The target is a bacterial transcriptional regulator of the GntR family, possibly just one domain of the full protein.

Target sequence: MDNLQPAPILHVDLDDPVPAYRQIANQIRALLVAGSFRPDDRLPTVRQLAMDLGVHHNTVAEAYRILAGEGWIESRRRHGVTVLRRSAPRATEESRLAFSSRLRELVAEAVANGLSLEEIAGELGAQARRITE

The site combines loop residues (Ala7 to Leu10, Phe37, Arg38, Asp40 to Pro44, and Gly54) with helical ones (Leu31, Gln48, Leu49, and Met51 to Leu53). The starting design is a 63-residue minibinder that meets it with two helices, mainly the first.

Starting design: MLSEAARRELRALRFSLENVLAVRARLERKGRRGEDSPEQREQLGRIRERIKEVIAEIREIEQ

Computed backbone of the complex, before any changes:
Amino acid sequence: MDNLQPAPILHVDLDDPVPAYRQIANQIRALLVAGSFRPDDRLPTVRQLAMDLGVHHNTVAEAYRILAGEGWIESRRRHGVTVLRRSAPRATEESRLAFSSRLRELVAEAVANGLSLEEIAGELGAQARRITE
Amino acid sequence: MLSEAARRELRALRFSLENVLAVRARLERKGRRGEDSPEQREQLGRIRERIKEVIAEIREIEQ
């Protein structure tokens, strides 16, 4: 467990072109990948998290459905959501190409916004190291 | 000494509390800068009520 992780906080920006349910799913997935939650840990219920974030119930339900379909979590009757032990799927050529394409776009945006190539490479390495620890 | 089930519940509530406190801070900052909308002012009221609820739930478990 990496003791340098900040407290897990979700940030939903309703003015972002990415839909709120996607923002929530992406941010929780990042926390799960980084080990911020362990198997059998609880997340808030759909109702609780919707109230916490000030978003519609359906927004959180859709985010949780995505994470459940990916095998990260499951809903439990009368309780919240439980983090599952997840086996990593094998990468496919499609997933590698999709990742490369999105990474190219992200790097181009970062350069356009003034980040140096050294800063970009360093951040990518730091993010990968957090996951392996 | 709390059970493992109670510890899991507390972790979920602490995650909730951190999120709702962050939302409150953001909305209060916008309000001080005159940048909040009427909808965001209403949201701040609901967020303050939610904070009270989460704290009460944490206290109930820790009793």

Every structure and outcome here is computed from a model of the interface, and none is measured.

Binder Val20, in the first helix, rests against target Asp52. Is the Val20 to Ala variant predicted to be a poorer binder than the starting design?

Prediction: No, it is a better binder, and it becomes the running best. Alanine still touches Asp52, and binder Ile47 now does too. The smaller side chain probably lets the binder settle more closely around the aspartate.

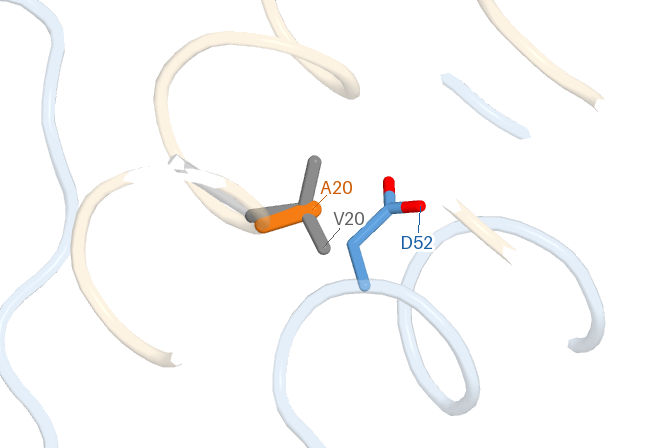
Val20 to Ala beside target Asp52, with the old side chain gray, the new one orange and the target's residues blue. Each close-up shows one of several predicted models, with close polar atoms joined by dashes; the discussion ignores those that don't recur across predictions.

Binder Phe15, in the first helix, sits among target Pro8, Leu10, Leu31, Phe37 and Pro44. Answer with up, down or flat: how does Phe15 to Leu affect predicted binding?

Prediction: Down, by a wide margin. The variant cannot be placed reliably on the target. Leucine is hydrophobic too, but probably lacks the reach and flat face to fill this nonpolar pocket.

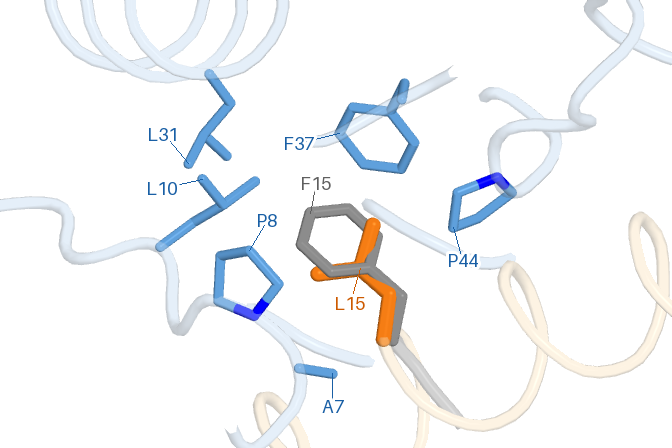
Phe15 to Leu, with target Pro8, Leu10, Leu31, Phe37 and Pro44.

Binder Asn19, one turn along, hydrogen-bonds to the backbone of target Leu10 and touches Leu10 and Leu53. Can the Asn19 to Thr variant out-bind the running best in the model?

Prediction: No, it falls short. Threonine keeps those contacts. Elsewhere, binder Arg26 and Gln43 gain hydrogen bonds to the target backbone and Phe15 reaches target Ile9, while binder Ile47 leaves Asp52. These changes do not clearly explain the decline.

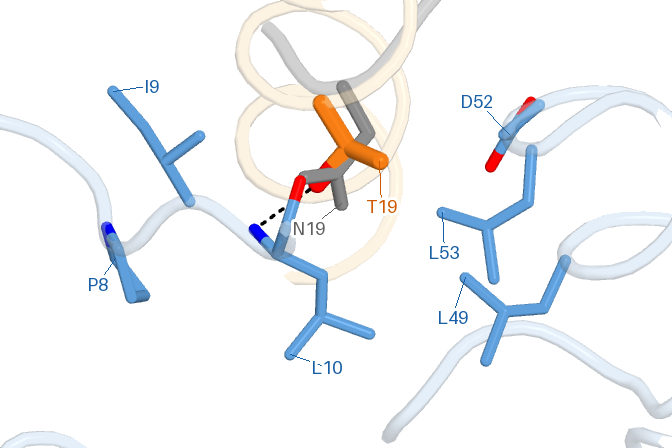
Asn19 to Thr, with target Ile9, Leu10 and Leu53.

Binder Gln43, in the second helix, lies against target Gly54. Is the Gln43 to Leu variant expected to bind more poorly than the running best?

Prediction: No, it binds better, and the substitution is carried forward. Leucine keeps the Gly54 contact, though binder Ile47 loses touch with Asp52. Glycine leaves its backbone exposed, and a nonpolar side chain may cover it more cheaply than an amide that must shed water.

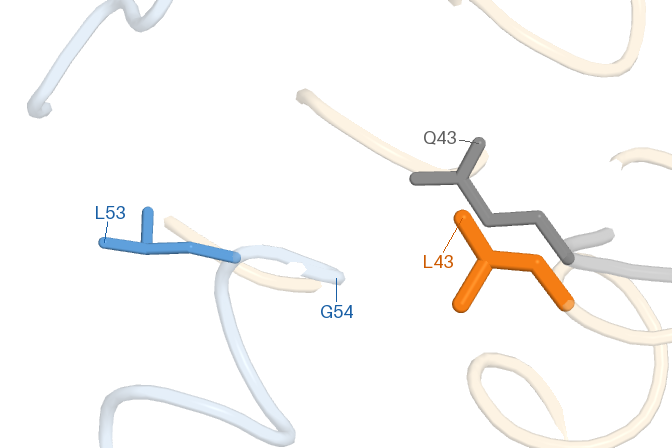
Gln43 to Leu, with target Leu53 and Gly54.

Binder Ala5, early in the first helix, has no lasting contact with the target. Does Ala5 to Glu send predicted binding up, send it down or leave it flat?

Prediction: Flat, so alanine stays. Glutamate finds no steady partner either, and binder Arg8 loses contact with target Asp41. The added charge probably remains in solvent.

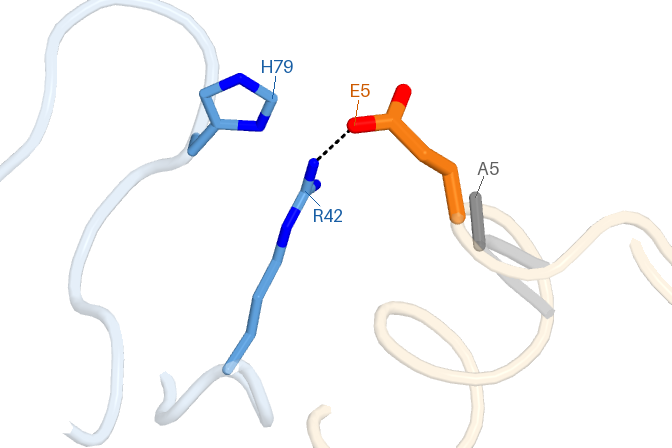
Ala5 to Glu, with target Arg42 and His79.

Binder Arg50, in the second helix, lies along target Gln48 and Met51 and forms a salt bridge with Asp52. Can the Arg50 to Ser variant beat the running best in predicted binding?

Prediction: No, it falls far short. Serine hydrogen-bonds to Gln48 but gives up the salt bridge and the Met51 contact. New contacts from binder Ser16 and Asn19 do not compensate, which suggests that arginine's length and charge matter.

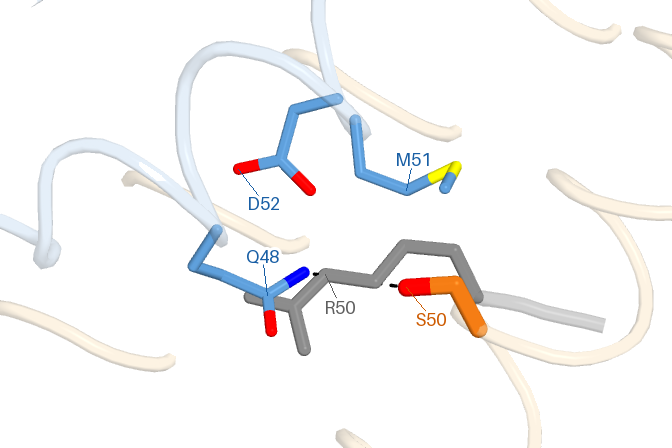
Arg50 to Ser, with target Gln48, Met51 and Asp52.

Binder Glu53, a turn further on, does not steadily touch the target. Is the Glu53 to Met variant a poorer predicted binder than the running best?

Prediction: No, it is about equivalent, and glutamate stays. Methionine also fails to engage the target, so its hydrophobic surface apparently has nothing to cover.

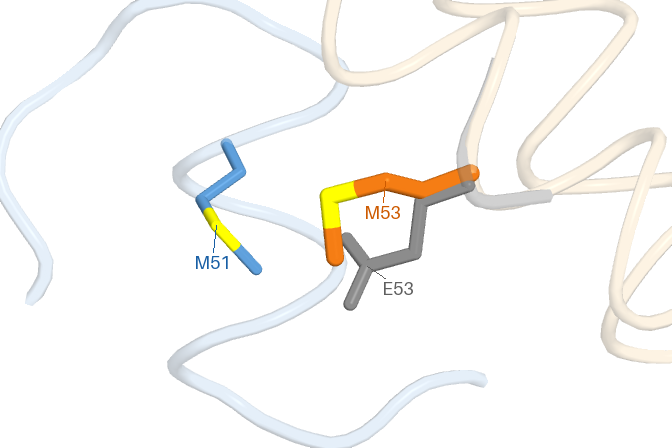
Glu53 to Met, with target Met51.

Binder Phe15 occupies the nonpolar pocket that includes target Leu31 and Phe37. Up, down or flat: what does Phe15 to Tyr do to predicted binding?

Prediction: Down. Tyrosine keeps Leu10, Phe37 and Pro44, reaches Ala7 and hydrogen-bonds to the Pro8 backbone, but loses Leu31. Binder Arg26 also picks up target His11. The hydroxyl probably shifts the ring from its best seat, at a cost the new hydrogen bonds do not repay.

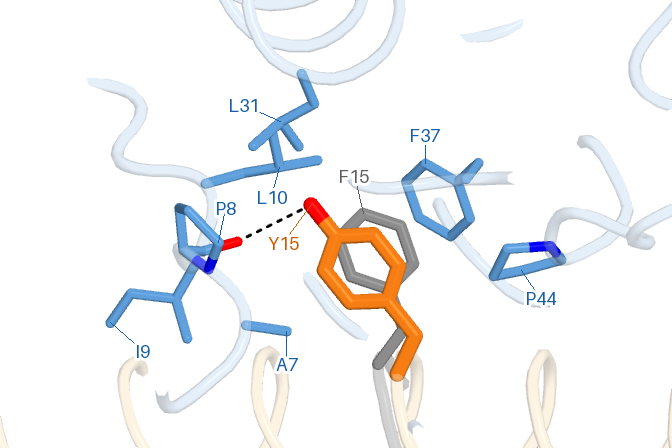
Phe15 to Tyr, with target Ala7, Pro8, Leu10, Leu31, Phe37 and Pro44.

Binder Ala20 touches target Asp52. Can the Ala20 to Met variant out-bind the running best in the model?

Prediction: No, it is far weaker. Methionine still meets Asp52, but binder Arg50 loses both its salt bridge to that residue and its contact with Gln48. Binder Ala12 also leaves target Arg42, and binder Arg11 comes near the like-charged target Arg38. The added bulk seems to pry the interface out of position.

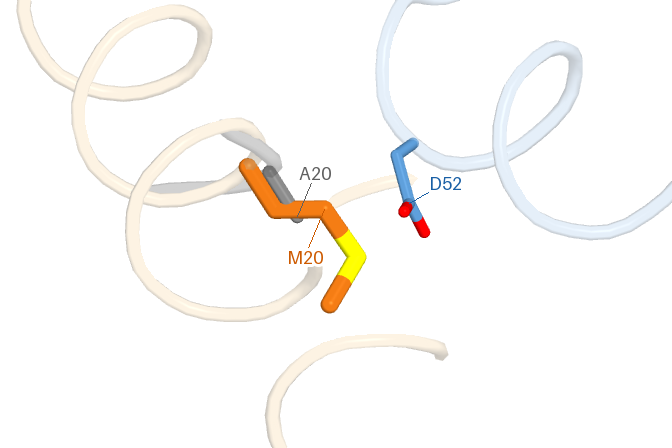
Ala20 to Met beside target Asp52.

Binder Ala20 shares target Asp52 with binder Ser16 and Arg50. Is the Ala20 to Leu variant predicted to be a poorer binder than the running best?

Prediction: Yes, a much poorer one, so alanine stays. Leucine touches Asp52, while Arg50 comes away from target Gln48 and Met51. The salt bridge survives this time, so crowding is the likelier common cause. It also fits alanine's computed advantage over valine.

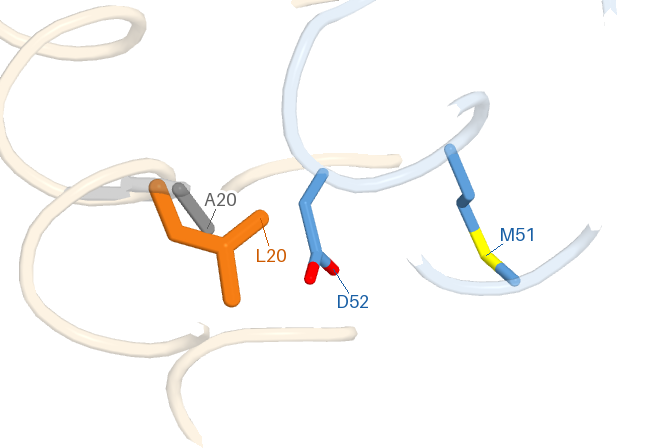
Ala20 to Leu, with target Met51 and Asp52.

Binder Arg11, in the first helix, forms a salt bridge with target Asp41. Does predicted binding go up, go down or stay flat with Arg11 to Gln?

Prediction: Flat, and arginine stays for now. Glutamine hydrogen-bonds to Asp41 and rests against both it and target Phe37. These contacts appear to be an even trade for the salt bridge.

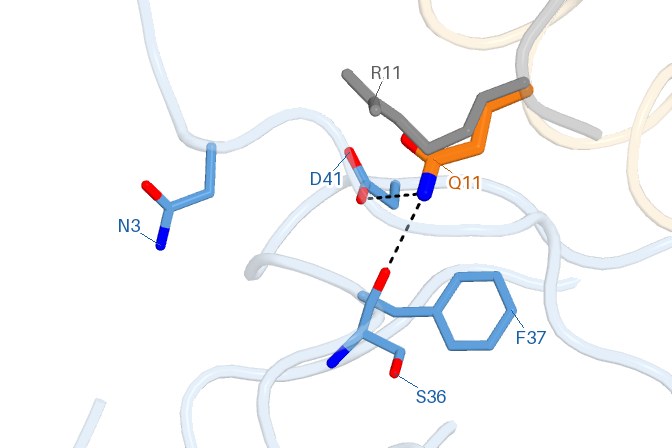
Arg11 to Gln, with target Phe37 and Asp41.

Binder Asn19 bonds to the target's Leu10 backbone while lying against the nonpolar Leu10 and Leu53. Can the Asn19 to Leu variant out-bind the running best in the model?

Prediction: No, it falls far short, and no dependable bound arrangement emerges. A leucine side chain cannot hydrogen-bond, so it would probably cover a polar backbone group without offering it a partner.

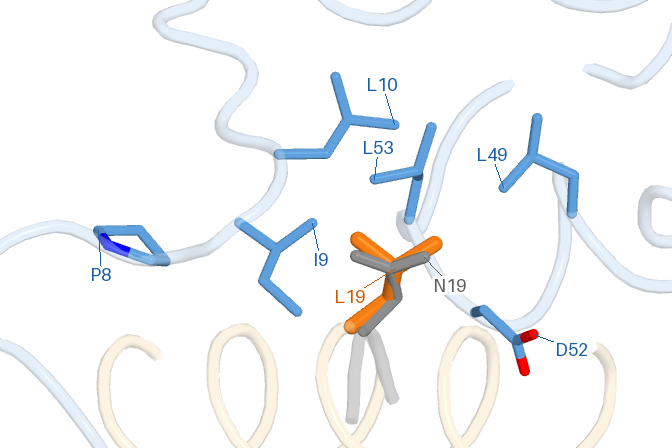
Asn19 to Leu, with target Ile9, Leu10 and Leu53.

Binder Arg50 spans target Gln48 and Met51 and pairs with Asp52. Is the Arg50 to Met variant expected to be a poorer binder than the running best?

Prediction: Yes, far poorer, and its position on the target is uncertain. Methionine offers much of arginine's length without its charge. Together with the serine result, this suggests that the positive group facing Asp52 is important.

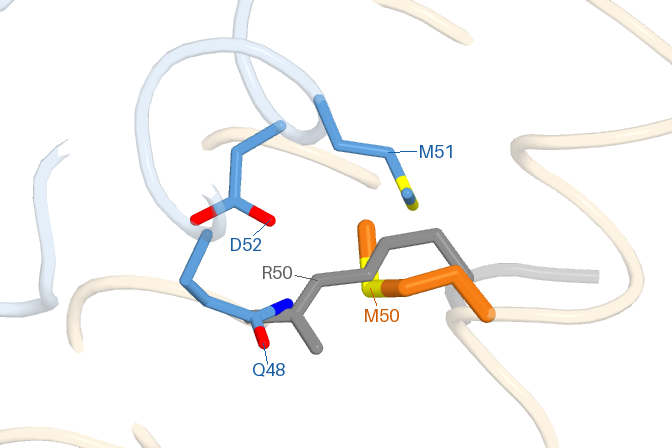
Arg50 to Met, with target Gln48, Met51 and Asp52.

Binder Ala22, in the first helix, only grazes target Ile9. Answer with up, down or flat: how does Ala22 to Leu affect predicted binding?

Prediction: Flat, so it is not kept. Leucine reaches both Ile9 and His11 of the target. These contacts may be too exposed, at the rim of the site, to add much.

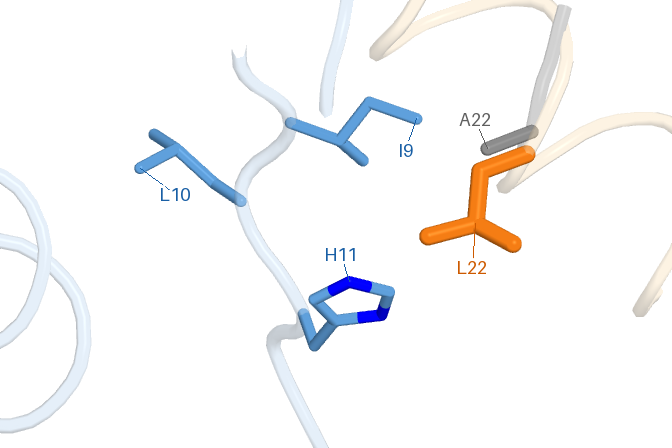
Ala22 to Leu, with target Ile9, Leu10 and His11.

Binder Arg8, in the first helix, leans on target Asp40 and Asp41. Can the Arg8 to Gln variant surpass the running best in predicted binding?

Prediction: No, it ties, and arginine stays. Glutamine hydrogen-bonds to the Asp40 backbone and touches target Arg42. This polar loop seems to accept either side chain.

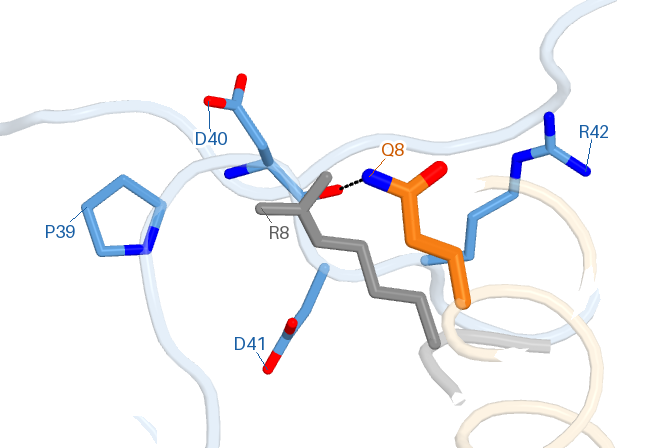
Arg8 to Gln, with target Asp40, Asp41 and Arg42.

Binder Arg11 still has its salt bridge to target Asp41. Is the Arg11 to Val variant a poorer predicted binder than the running best?

Prediction: No, it is a better binder and becomes the running best. Valine nestles against target Phe37 and Asp41. Binder Arg7 takes over the salt bridge, although it also nears target Arg38, and the backbones of binder Ala12 and target Arg42 form a hydrogen bond. Glutamine reached Phe37 too and only tied, so the gain may come from a compact nonpolar side chain together with these neighboring adjustments.

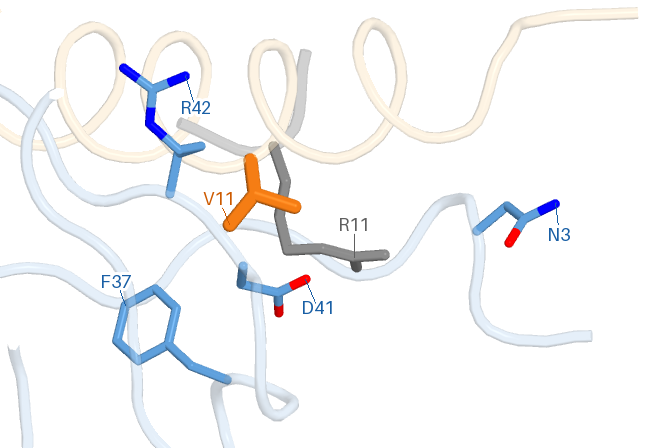
Arg11 to Val, with target Phe37, Asp41 and Arg42.

Binder Glu18, in the first helix, touches target Ala7 in the running best. Up, down or flat: where does Glu18 to Leu take predicted binding?

Prediction: Flat, so glutamate stays. Leucine meets target Pro8 instead, binder Asn19 gains a hydrogen bond to the Pro8 backbone, and binder Phe15 loses target Leu43. The gains and losses appear to cancel.

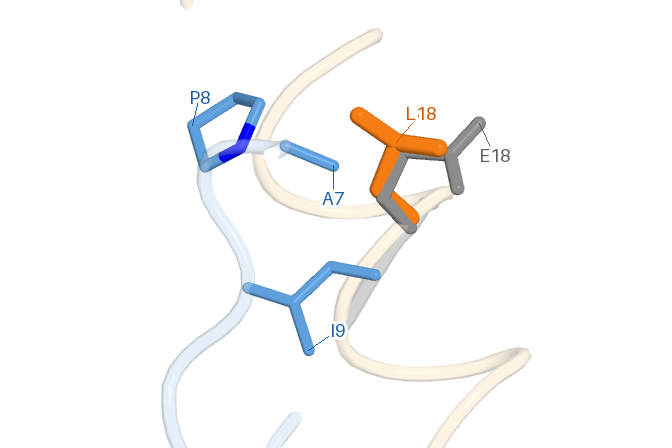
Glu18 to Leu, with target Ala7, Pro8 and Ile9.

With Val11 in place, binder Asn19 keeps its bond to the Leu10 backbone and its contacts with target Leu10 and Leu53. In this setting, can the Asn19 to Leu variant out-bind the running best in the model?

Prediction: No, it again falls far short. Leucine touches target Ile9, Leu10 and Leu53, but the hydrogen bond is gone. Binder Phe15 loses Leu10, Ala20 loses Asp52, and Arg7 loses its salt bridge, despite new contacts from Glu18 and Arg26. The missing bond may unseat the helix, although threonine's result suggests that asparagine's shape matters as well.

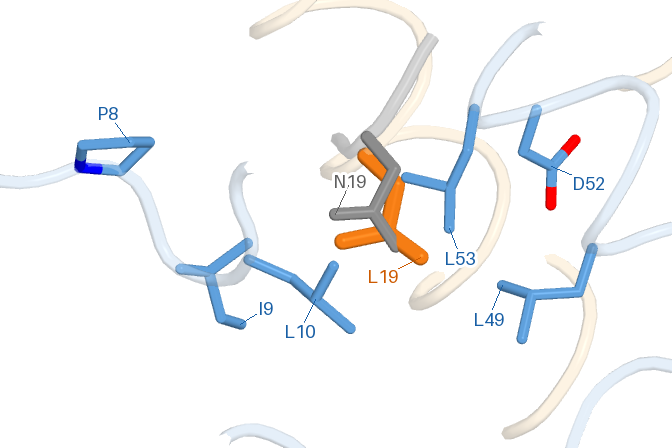
Asn19 to Leu in the Val11 design, with target Ile9, Leu10 and Leu53.

Binder Phe15 is now surrounded by target Pro8, Leu10, Leu31, Phe37, Leu43 and Pro44. Is the Phe15 to Arg variant predicted to be a poorer binder than the running best?

Prediction: Yes, far poorer, with no trustworthy placement on the target. Burying a charge among these nonpolar residues is probably costly, and the aromatic ring is lost too.

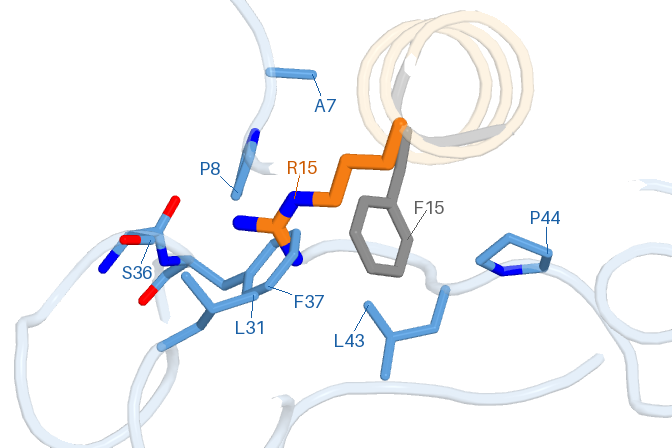
Phe15 to Arg, laid onto the earlier design's pose, with target Pro8, Leu31, Phe37, Leu43 and Pro44.

The overall best design carries Val20 to Ala, Gln43 to Leu and Arg11 to Val. It is predicted to bind far better than the starting design, and its interface is modelled with confidence.

Final design: MLSEAARRELVALRFSLENALAVRARLERKGRRGEDSPEQRELLGRIRERIKEVIAEIREIEQ

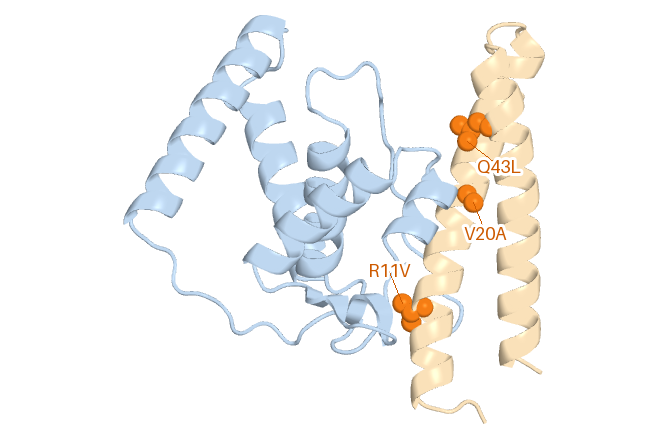
The final complex, with the target pale blue, the binder pale orange and the side chains that differ from the start as orange spheres.

The predictions favor a binder built around Phe15, Asn19 and Arg50. Position 15 needs an unmodified phenyl ring in the pocket lined by target Leu10, Leu31, Phe37 and Pro44. Position 19 does best with a compact amide bonding to the target's Leu10 backbone, and position 50 with a long, positive side chain paired with target Asp52. Around these, the predictions favor a small alanine at 20 beside Asp52, valine at 11 against target Phe37, and leucine at 43 over target Gly54.

The substitutions tried at binder positions 5, 8, 18, 22 and 53 make little computed difference, even when they add contacts. The changes to avoid are bulk at 20, a smaller, hydroxylated or charged side chain at 15, leucine or threonine at 19, and loss of the positive charge at 50.